Side-chain substitutions in a minibinder against a cupin domain

The target was a Cupin type-2 domain-containing protein.

Target sequence: MRRVVTGHDDEGRSIVLSDGNSPHHWTSETIPGFGATVPWMTTAGPIDHSSDVDAASAETTIPSFPATGETIMRIVDFPPDAVYPAEAENVIFDQLDGHAEKDAGQERAQSKHFWFHRTDSIDYAVVLSGEVTLILDGDESTLRAGDVVVQRATSHAWSNRTETTARMLFVLIGTEPQSAEEIARTRTALAADAVASSIA

Starting minibinder sequence: SKKEKERKEIEKLLKEAEKLLKELLELKASGDKSKETKKKIQRLMKEFERVMKKIYDMYFETGYYTKEQGKRFFILLMTFIMKFFGPG

Modelled complex:
């Protein structure tokens, strides 16, 4: 995947700093069509545009999920679900590593899909090509090239029920920890306050 | 039988993959950022993927595996992807 990174010369004029293959790229040797590219990330805190350091060099360790205030730009190729063993449907996400850092959902007893997970982030996602199904606890939505998703720290999975690889862009923005149970409690309290206010 | 022979070979490869992934996760958890450790991680990742590719090819070529073996393969695969690349 071609990546163009802009920068400044010694006189402060805008230039192309680099133009080439995105160096932080992986394709699965095991699963045909699965791969990921990370063109860039940012750490929490002030961003210094004077630095020419490649934030996504081949040697850069990029976390799977952003910490609070971090951003990760990730492009993922999702092969058809049929490339995985049928037994995958019965595996819950928390069983995958037992020690997941920020990627484990709280108290998951069931999984709707083998990728079903939750993180403390807001994600801007775009389908670049093909078709995916967004799977939530209470809903599903089929999305095609040009469709967008705003993932508000919700438990979800991306399912490819087609016979061709789908490509998605993600911009993950780390947010402060807030459990799904805490969110539900707060929503219930806000709804009760709104009813009380409308009666007054 | 052919099924029993294939299941035994898959079991051997699964145990090898589990050992490789355990070592990879221990090296990652160590926090050692040295060039030597990074090179070792890259070698082990390539070896892990090679073993997993063998299991995958046998899995879809023959279908001679147990439900337990299929689950172990999937857990190994997804743990590797999640820990080193992220699920999206």
């Amino acid at each position: 995947m071609r990546r163009v990174v802009t920068g400044h010369d010694d006189e402060g004029r805008s230039i192309v700093l680099s133009d080439g293959n995105s160096p932080h790229h992986w394709t699965s040797e095991t699963i045909p069509g699965f791969g990921a590219t990370v063109p860039w990330m940012t750490t929490a805190g002030p961003i210094d545009h004077s630095s020419d350091v490649d934030a996504a060099s081949a040697e850069t360790t990029i976390p799977s999920f952003p910490a609070t205030g971090e951003t990760i730009m990730r492009i993922v190729d999702f092969p058809p679900d049929a490339v995985y063993p049928a037994e995958a449907e019965n595996v819950i996400f928390d069983q995958l590593d037992g020690h997941a850092e920020k990627d484990a959902g709280q108290e998951r007893a069931q999984s709707k899909h083998f990728w079903f997970h939750r993180t403390d982030s807001i994600d801007y996602a775009v389908v670049l090509s093909g078709e995916v199904t967004l799977i939530l606890d209470g809903d599903e939505s089929t999305l095609r090239a040009g469709d967008v998703v705003v993932q508000r720290a919700t438990s979800h999975a991306w399912s490819n029920r087609t016979e061709t690889t789908a490509r998605m862009l993600f911009v993950l923005i780390g947010t402060e920890p807030q459990s799904a149970e805490e969110i539900a409690r707060t929503r219930t309290a806000l709804a009760a306050d709104a009813v009380a206010s409308s009666i007054a | 039988s052919k099924k029993e022979k294939e299941r035994k070979e898959i079991e051997k490869l699964l145990k090898e993959a589990e050992k490789l992934l355990k070592e990879l996760l221990e090296l990652k958890a160590s926090g050692d950022k040295s060039k030597e450790t990074k090179k070792k991680i890259q070698r082990l990742m390539k070896e892990f993927e090679r073993v997993m590719k063998k299991i995958y090819d046998m899995y879809f070529e023959t279908g001679y595996y147990t439900k337990e073996q299929g689950k172990r393969f999937f857990i190994l695969l997804m743990t590797f992807i999640m820990k080193f690349f992220g699920p999206g």

All structures and outcomes here were computed rather than measured, with each substitution judged by how a structure prediction model rated the interface.

The first mutant, F74V in the binder's third helix, outperformed the starting design in silico. Phe74 had rested against the target's Pro85, Ala88, Val91 and Phe114. Valine kept all of these but Phe114, and the neighboring binder residue Ile75 gained a contact with target Val91. A compact hydrophobic side chain may have let the helix settle more easily against this patch. F74V became the baseline.

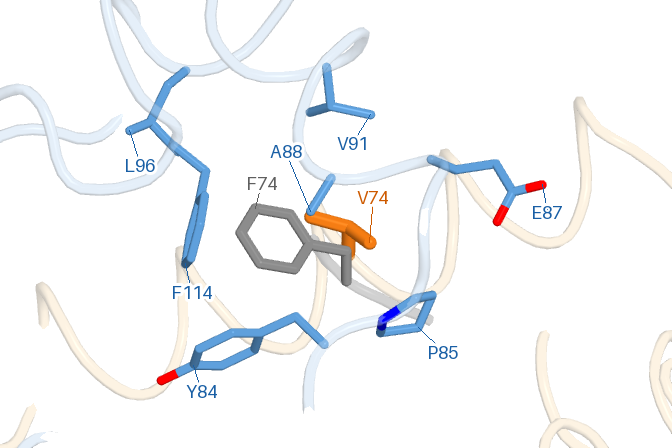
F74V near target Pro85, Ala88, Val91 and Phe114, with the old side chain in gray, the new one in orange and target residues in blue. Only one of the repeated predictions is pictured each time, with dashes for its possible hydrogen bonds; the discussion ignores those that don't recur across predictions.

K38S, in the second helix, left predicted binding about where it was. Lys38 had only grazed target Thr61, and serine found no lasting partner, so there was probably little to lose at this position. A few contacts shifted elsewhere, and the baseline kept its lysine.

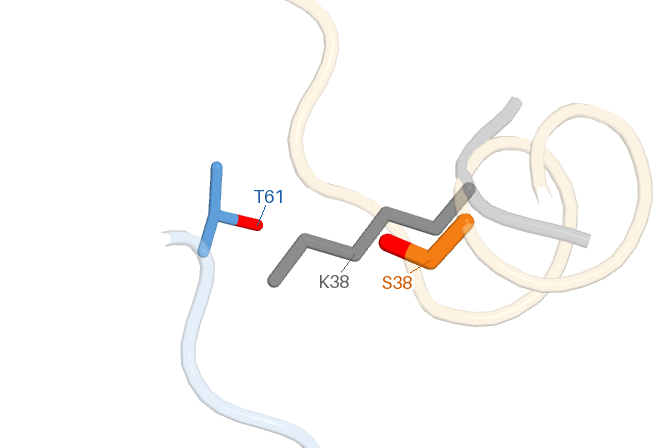
K38S beside target Thr61.

K67I, near the start of the third helix, performed on a par with the baseline in silico and was set aside. The lysine had brushed the target's Glu87 and Asn90, while isoleucine brushed only Glu87. Despite the acidic residue nearby, the positive charge apparently contributed little from so peripheral a position.

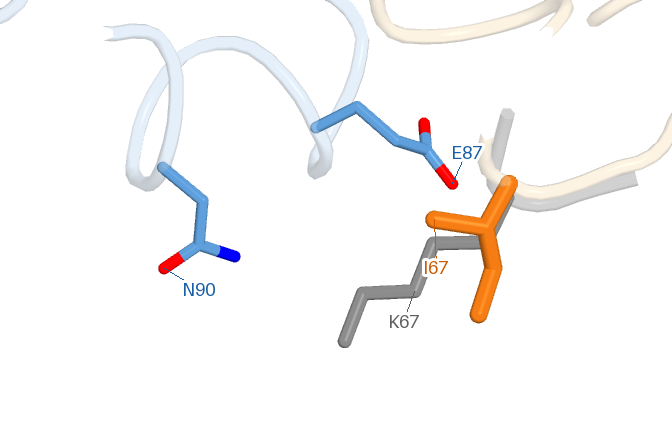
K67I with target Glu87 and Asn90.

Farther along that helix, L77K made neither a better nor a poorer predicted binder. Leu77 had lain against target Ile31 and Tyr84. Lysine held on to Ile31, gave up Tyr84 and formed a hydrogen bond to the backbone of target Thr30. Its long hydrocarbon stem and polar tip may have made this an even trade. Leucine stayed.

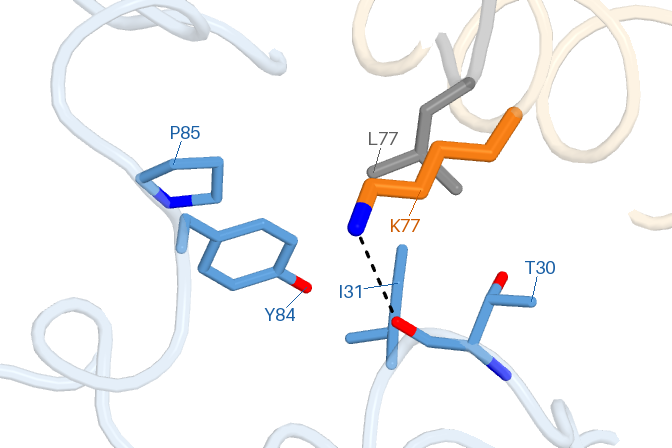
L77K among target Thr30, Ile31, Tyr84 and Pro85.

The mutant F85P, at the end of the third helix, underperformed the baseline in silico and was dropped. Phe85 had leaned on target Trp26 while its backbone hydrogen-bonded to target Ser64 and Arg74. Proline still touched Trp26 but made neither bond. Binder Glu49 also lost its hold on Trp26, and binder Lys83 its backbone bond to Ser64. The large ring plausibly helped seat this end of the helix, a job for which the small, rigid proline was poorly suited.

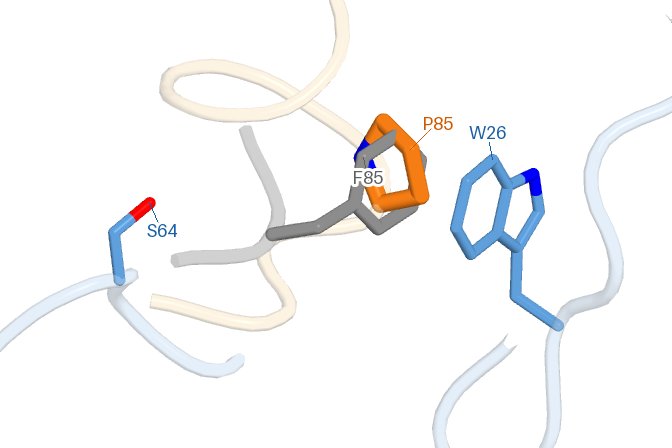
F85P next to target Trp26 and Ser64.

At the binder's C-terminus, G88I made no appreciable difference to predicted binding. The glycine backbone had formed hydrogen bonds with the target's His117, His156 and Trp158. Isoleucine exchanged these for nonpolar contacts with target Phe34, Val76, Phe78 and Trp115, while binder Met82 lost touch with Trp115 and His117. The added hydrophobic packing seemed only to offset what was lost, and glycine was retained.

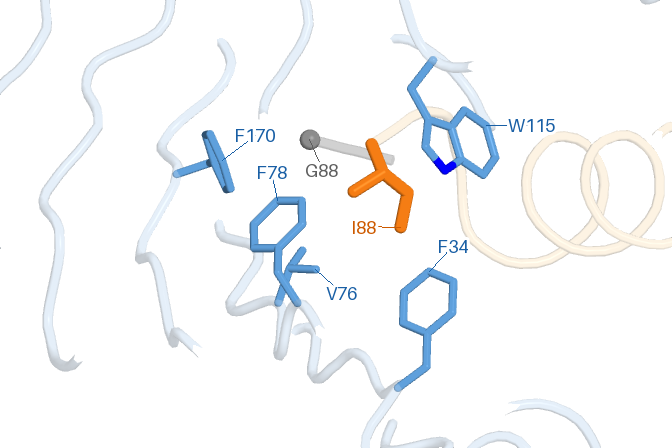
G88I amid target Phe34, Val76, Phe78 and Trp115.

M78K, in the middle of the third helix, gave a better predicted binder. Met78 had nestled against target Ile92, Phe114 and Trp115. Lysine lay along target Phe93 and Phe114 and hydrogen-bonded to the backbone of Phe114 and Phe116. The binder's Val74 and Leu77 also picked up contacts with Phe114, although Leu77 let go of target Tyr84.

Even an aromatic patch has backbone carbonyls, and lysine probably suited this one by packing with its stem while its amino group donated hydrogen bonds that methionine's side chain could not. The baseline was now F74V/M78K.

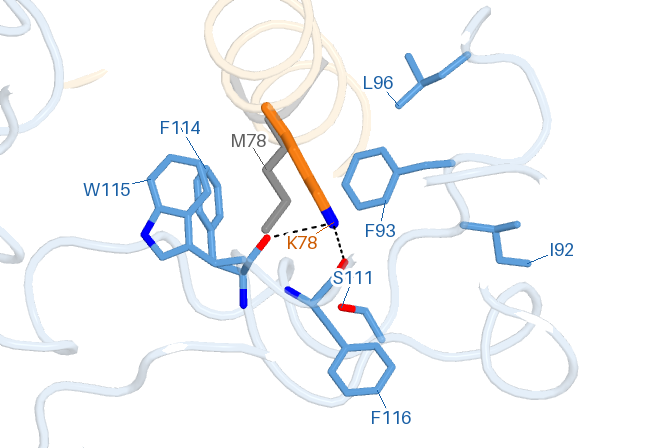
M78K with target Ile92, Phe93, Phe114, Trp115 and Phe116.

With G86K, in the binder's C-terminal loop, the design became a poorer predicted binder. Gly86 had made only glancing contact with target Ser64, Phe65 and Arg74. Lysine pressed against target Phe65 and His117 and gained a backbone hydrogen bond to Arg74. Elsewhere, however, binder Lys78 traded its bond to target Phe116 for one to target Ala88, and the binder's Val74 and Lys71 lost target Phe114 and Val91, respectively. Fitting a long side chain here may have disturbed the third helix, and the substitution was not kept.

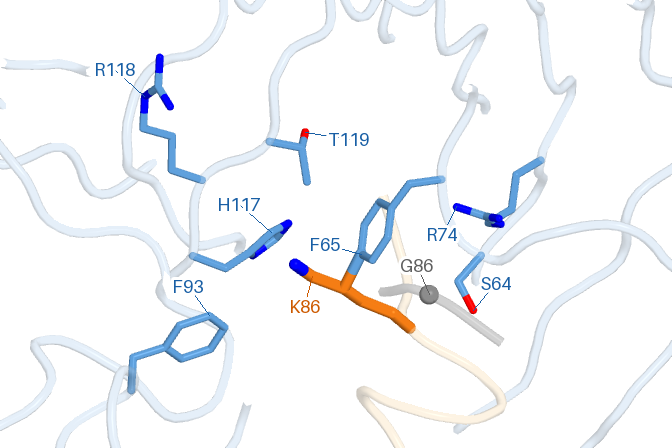
G86K near target Ser64, Phe65, Arg74 and His117.

F85S underperformed the baseline by a wide margin in silico and was discarded. Serine touched target Trp26 and even hydrogen-bonded to it, but the backbone bonds that Phe85 had made to target Ser64 and Arg74 disappeared. Back along the helix, binder Ile81 lost target Phe34, Lys78 its bond to target Phe116, and Val74 its contact with target Phe114. Since serine and proline both forfeited the same backbone bonds, the missing bulky ring was a likelier common cause than any quirk of proline.

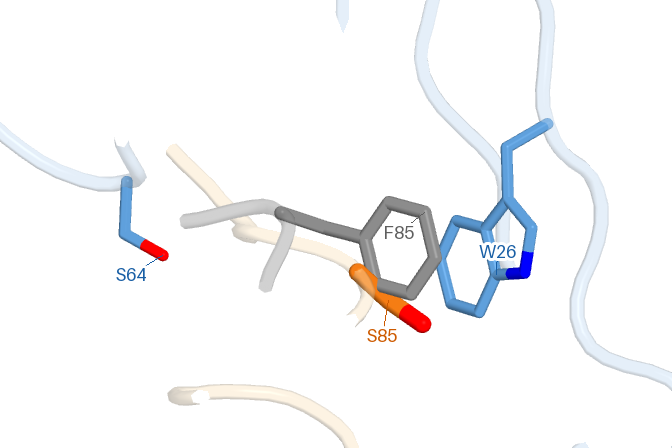
F85S beside target Trp26 and Ser64.

In the second helix, M52Q roughly matched the baseline in silico. Methionine and glutamine, which are similar in length, each sat against target Thr30, suggesting that this contact tolerated a more polar side chain. Met52 remained in place.

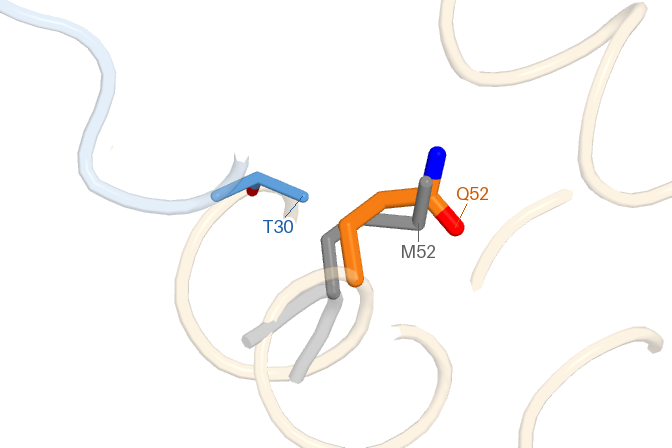
M52Q alongside target Thr30.

About a turn earlier in the same helix, E49M produced a far poorer predicted binder. Glu49 had hydrogen-bonded to target Trp26 and to the backbone of target Glu29, while also resting against Glu29. Methionine preserved only the packing. A glutamate beside another acidic residue can look like a liability, but its carboxylate appeared to supply a polar anchor that methionine could not replace. The baseline kept Glu49.

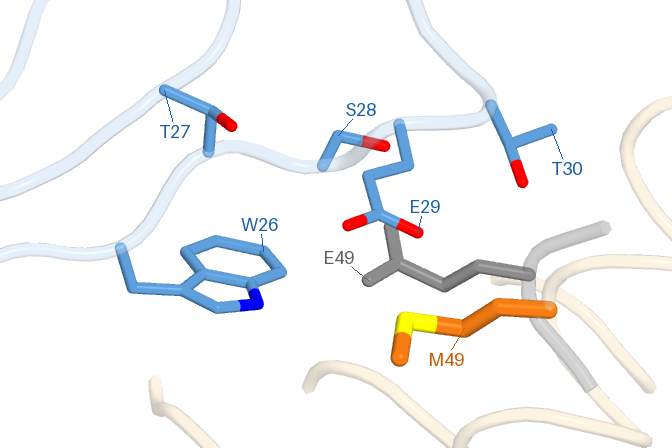
E49M with the target stretch from Trp26 to Thr30.

Predicted binding held steady with K83Y, late in the third helix. Both residues made a backbone hydrogen bond to target Ser64. Lysine's contact with target Asp97 gave way to hydrogen bonds from tyrosine to the backbone of target His99 and Ala100. The contacts did not explain why these brought no gain, and the substitution was not carried forward.

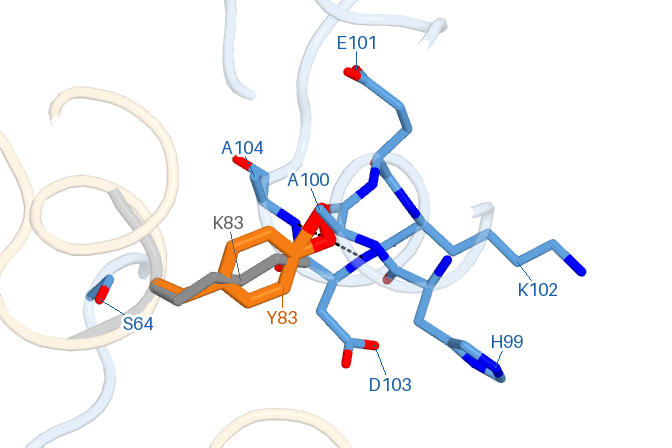
K83Y near target Ser64, His99 and Ala100.

P87M, in the C-terminal loop, outperformed the baseline in silico. Pro87 had touched target Phe65 and Trp115. Methionine kept Trp115, left Phe65 and reached target Phe78 and His117, while its backbone hydrogen-bonded to target Arg74. Binder Phe85 lost its bond to target Ser64, evidently a tolerable cost. A longer side chain on a less constrained backbone probably fitted this aromatic pocket more fully. The baseline became F74V/M78K/P87M.

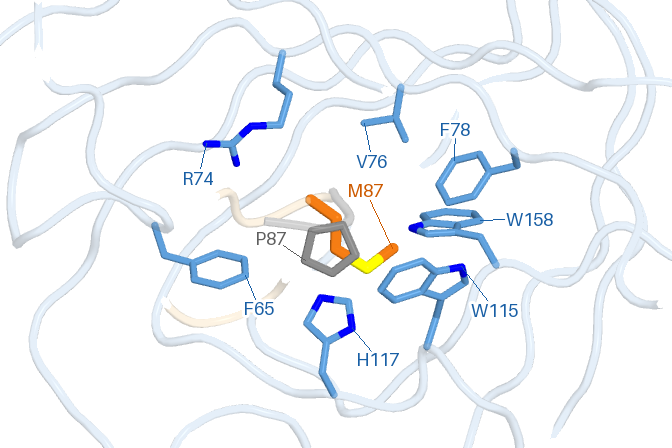
P87M among target Phe65, Arg74, Phe78, Trp115 and His117.

The second-helix mutant Y59Q came out about level with this baseline in silico and was not adopted. Tyr59 had lain against target Pro85 and Glu87, hydrogen-bonding to Glu87 and the backbone of target Ala86. Glutamine merely skimmed Pro85. Binder Phe60 gained a contact with Pro85, and binder Lys38 a bond to the backbone of target Glu59, which may have compensated.

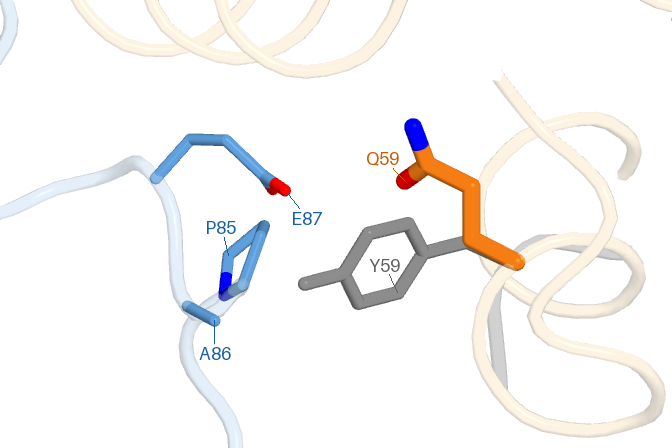
Y59Q beside target Pro85, Ala86 and Glu87.

Back in the terminal loop, M87Q was a comparable predicted binder to the baseline. Glutamine retained methionine's backbone bond to target Arg74 and its contacts with target Phe78 and Trp115, though not His117. This suggested that reach and flexibility mattered more here than a strictly nonpolar side chain. Methionine stayed.

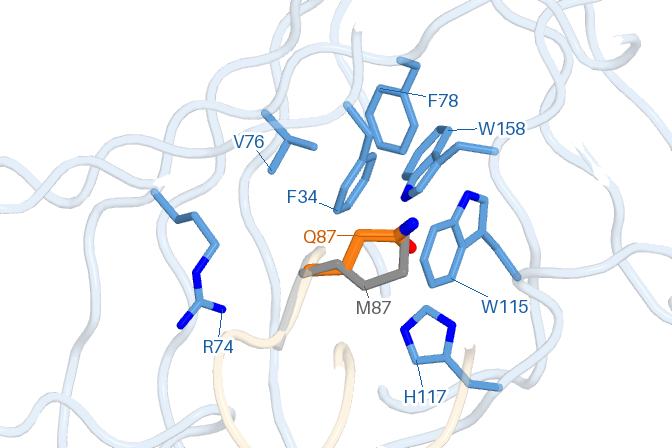
M87Q with target Arg74, Phe78, Trp115 and His117.

M82F, in the third helix, had little effect on predicted binding and was left out. Like methionine, phenylalanine fitted against target Phe65, Trp115 and His117 and made a backbone hydrogen bond to target Ser64. The site seemed to accept either large hydrophobic residue, with no extra reward for a ring.

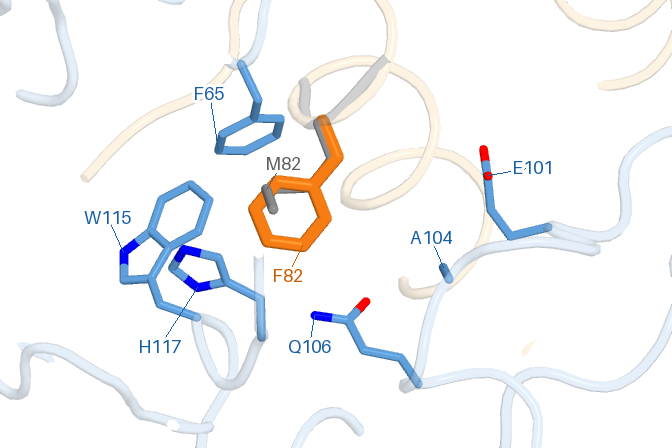
M82F near target Phe65, Trp115 and His117.

The best design in the series was F74V/M78K/P87M, a far better predicted binder than the starting sequence, with a confidently modelled interface.

Final sequence: SKKEKERKEIEKLLKEAEKLLKELLELKASGDKSKETKKKIQRLMKEFERVMKKIYDMYFETGYYTKEQGKRFVILLKTFIMKFFGMG

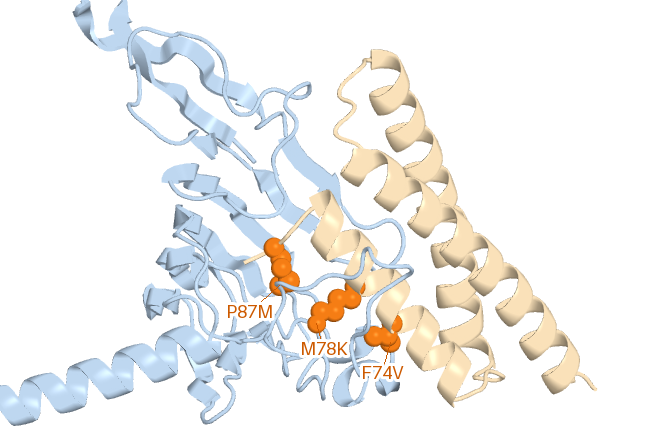
The final complex, with the target in pale blue, the binder in pale orange and the side chains that differ from the start as orange spheres.

Overall, the predictions favored a binder that engaged this target mainly through its third helix and terminal loop. They preferred a compact hydrophobic residue at binder position 74, facing target Pro85, Ala88 and Val91, and a lysine at 78 that could both pack against target Phe114 and hydrogen-bond to the nearby backbone. At 87 they favored a long, flexible side chain, methionine or glutamine, reaching target Phe78 and Trp115. Methionine and phenylalanine served about equally at 82. Around target Trp26, the residues to preserve were the binder's aromatic Phe85 and, from the second helix, its hydrogen-bonding Glu49.

The predictions argued against serine or proline at 85, methionine at 49, and lysine in place of the small Gly86. Binder positions 38, 52, 59, 67, 77, 83 and 88 tolerated the substitutions tried without benefiting from them. New contacts alone did not ensure a better predicted binder, and they seemed most useful when the rest of the third helix stayed well seated.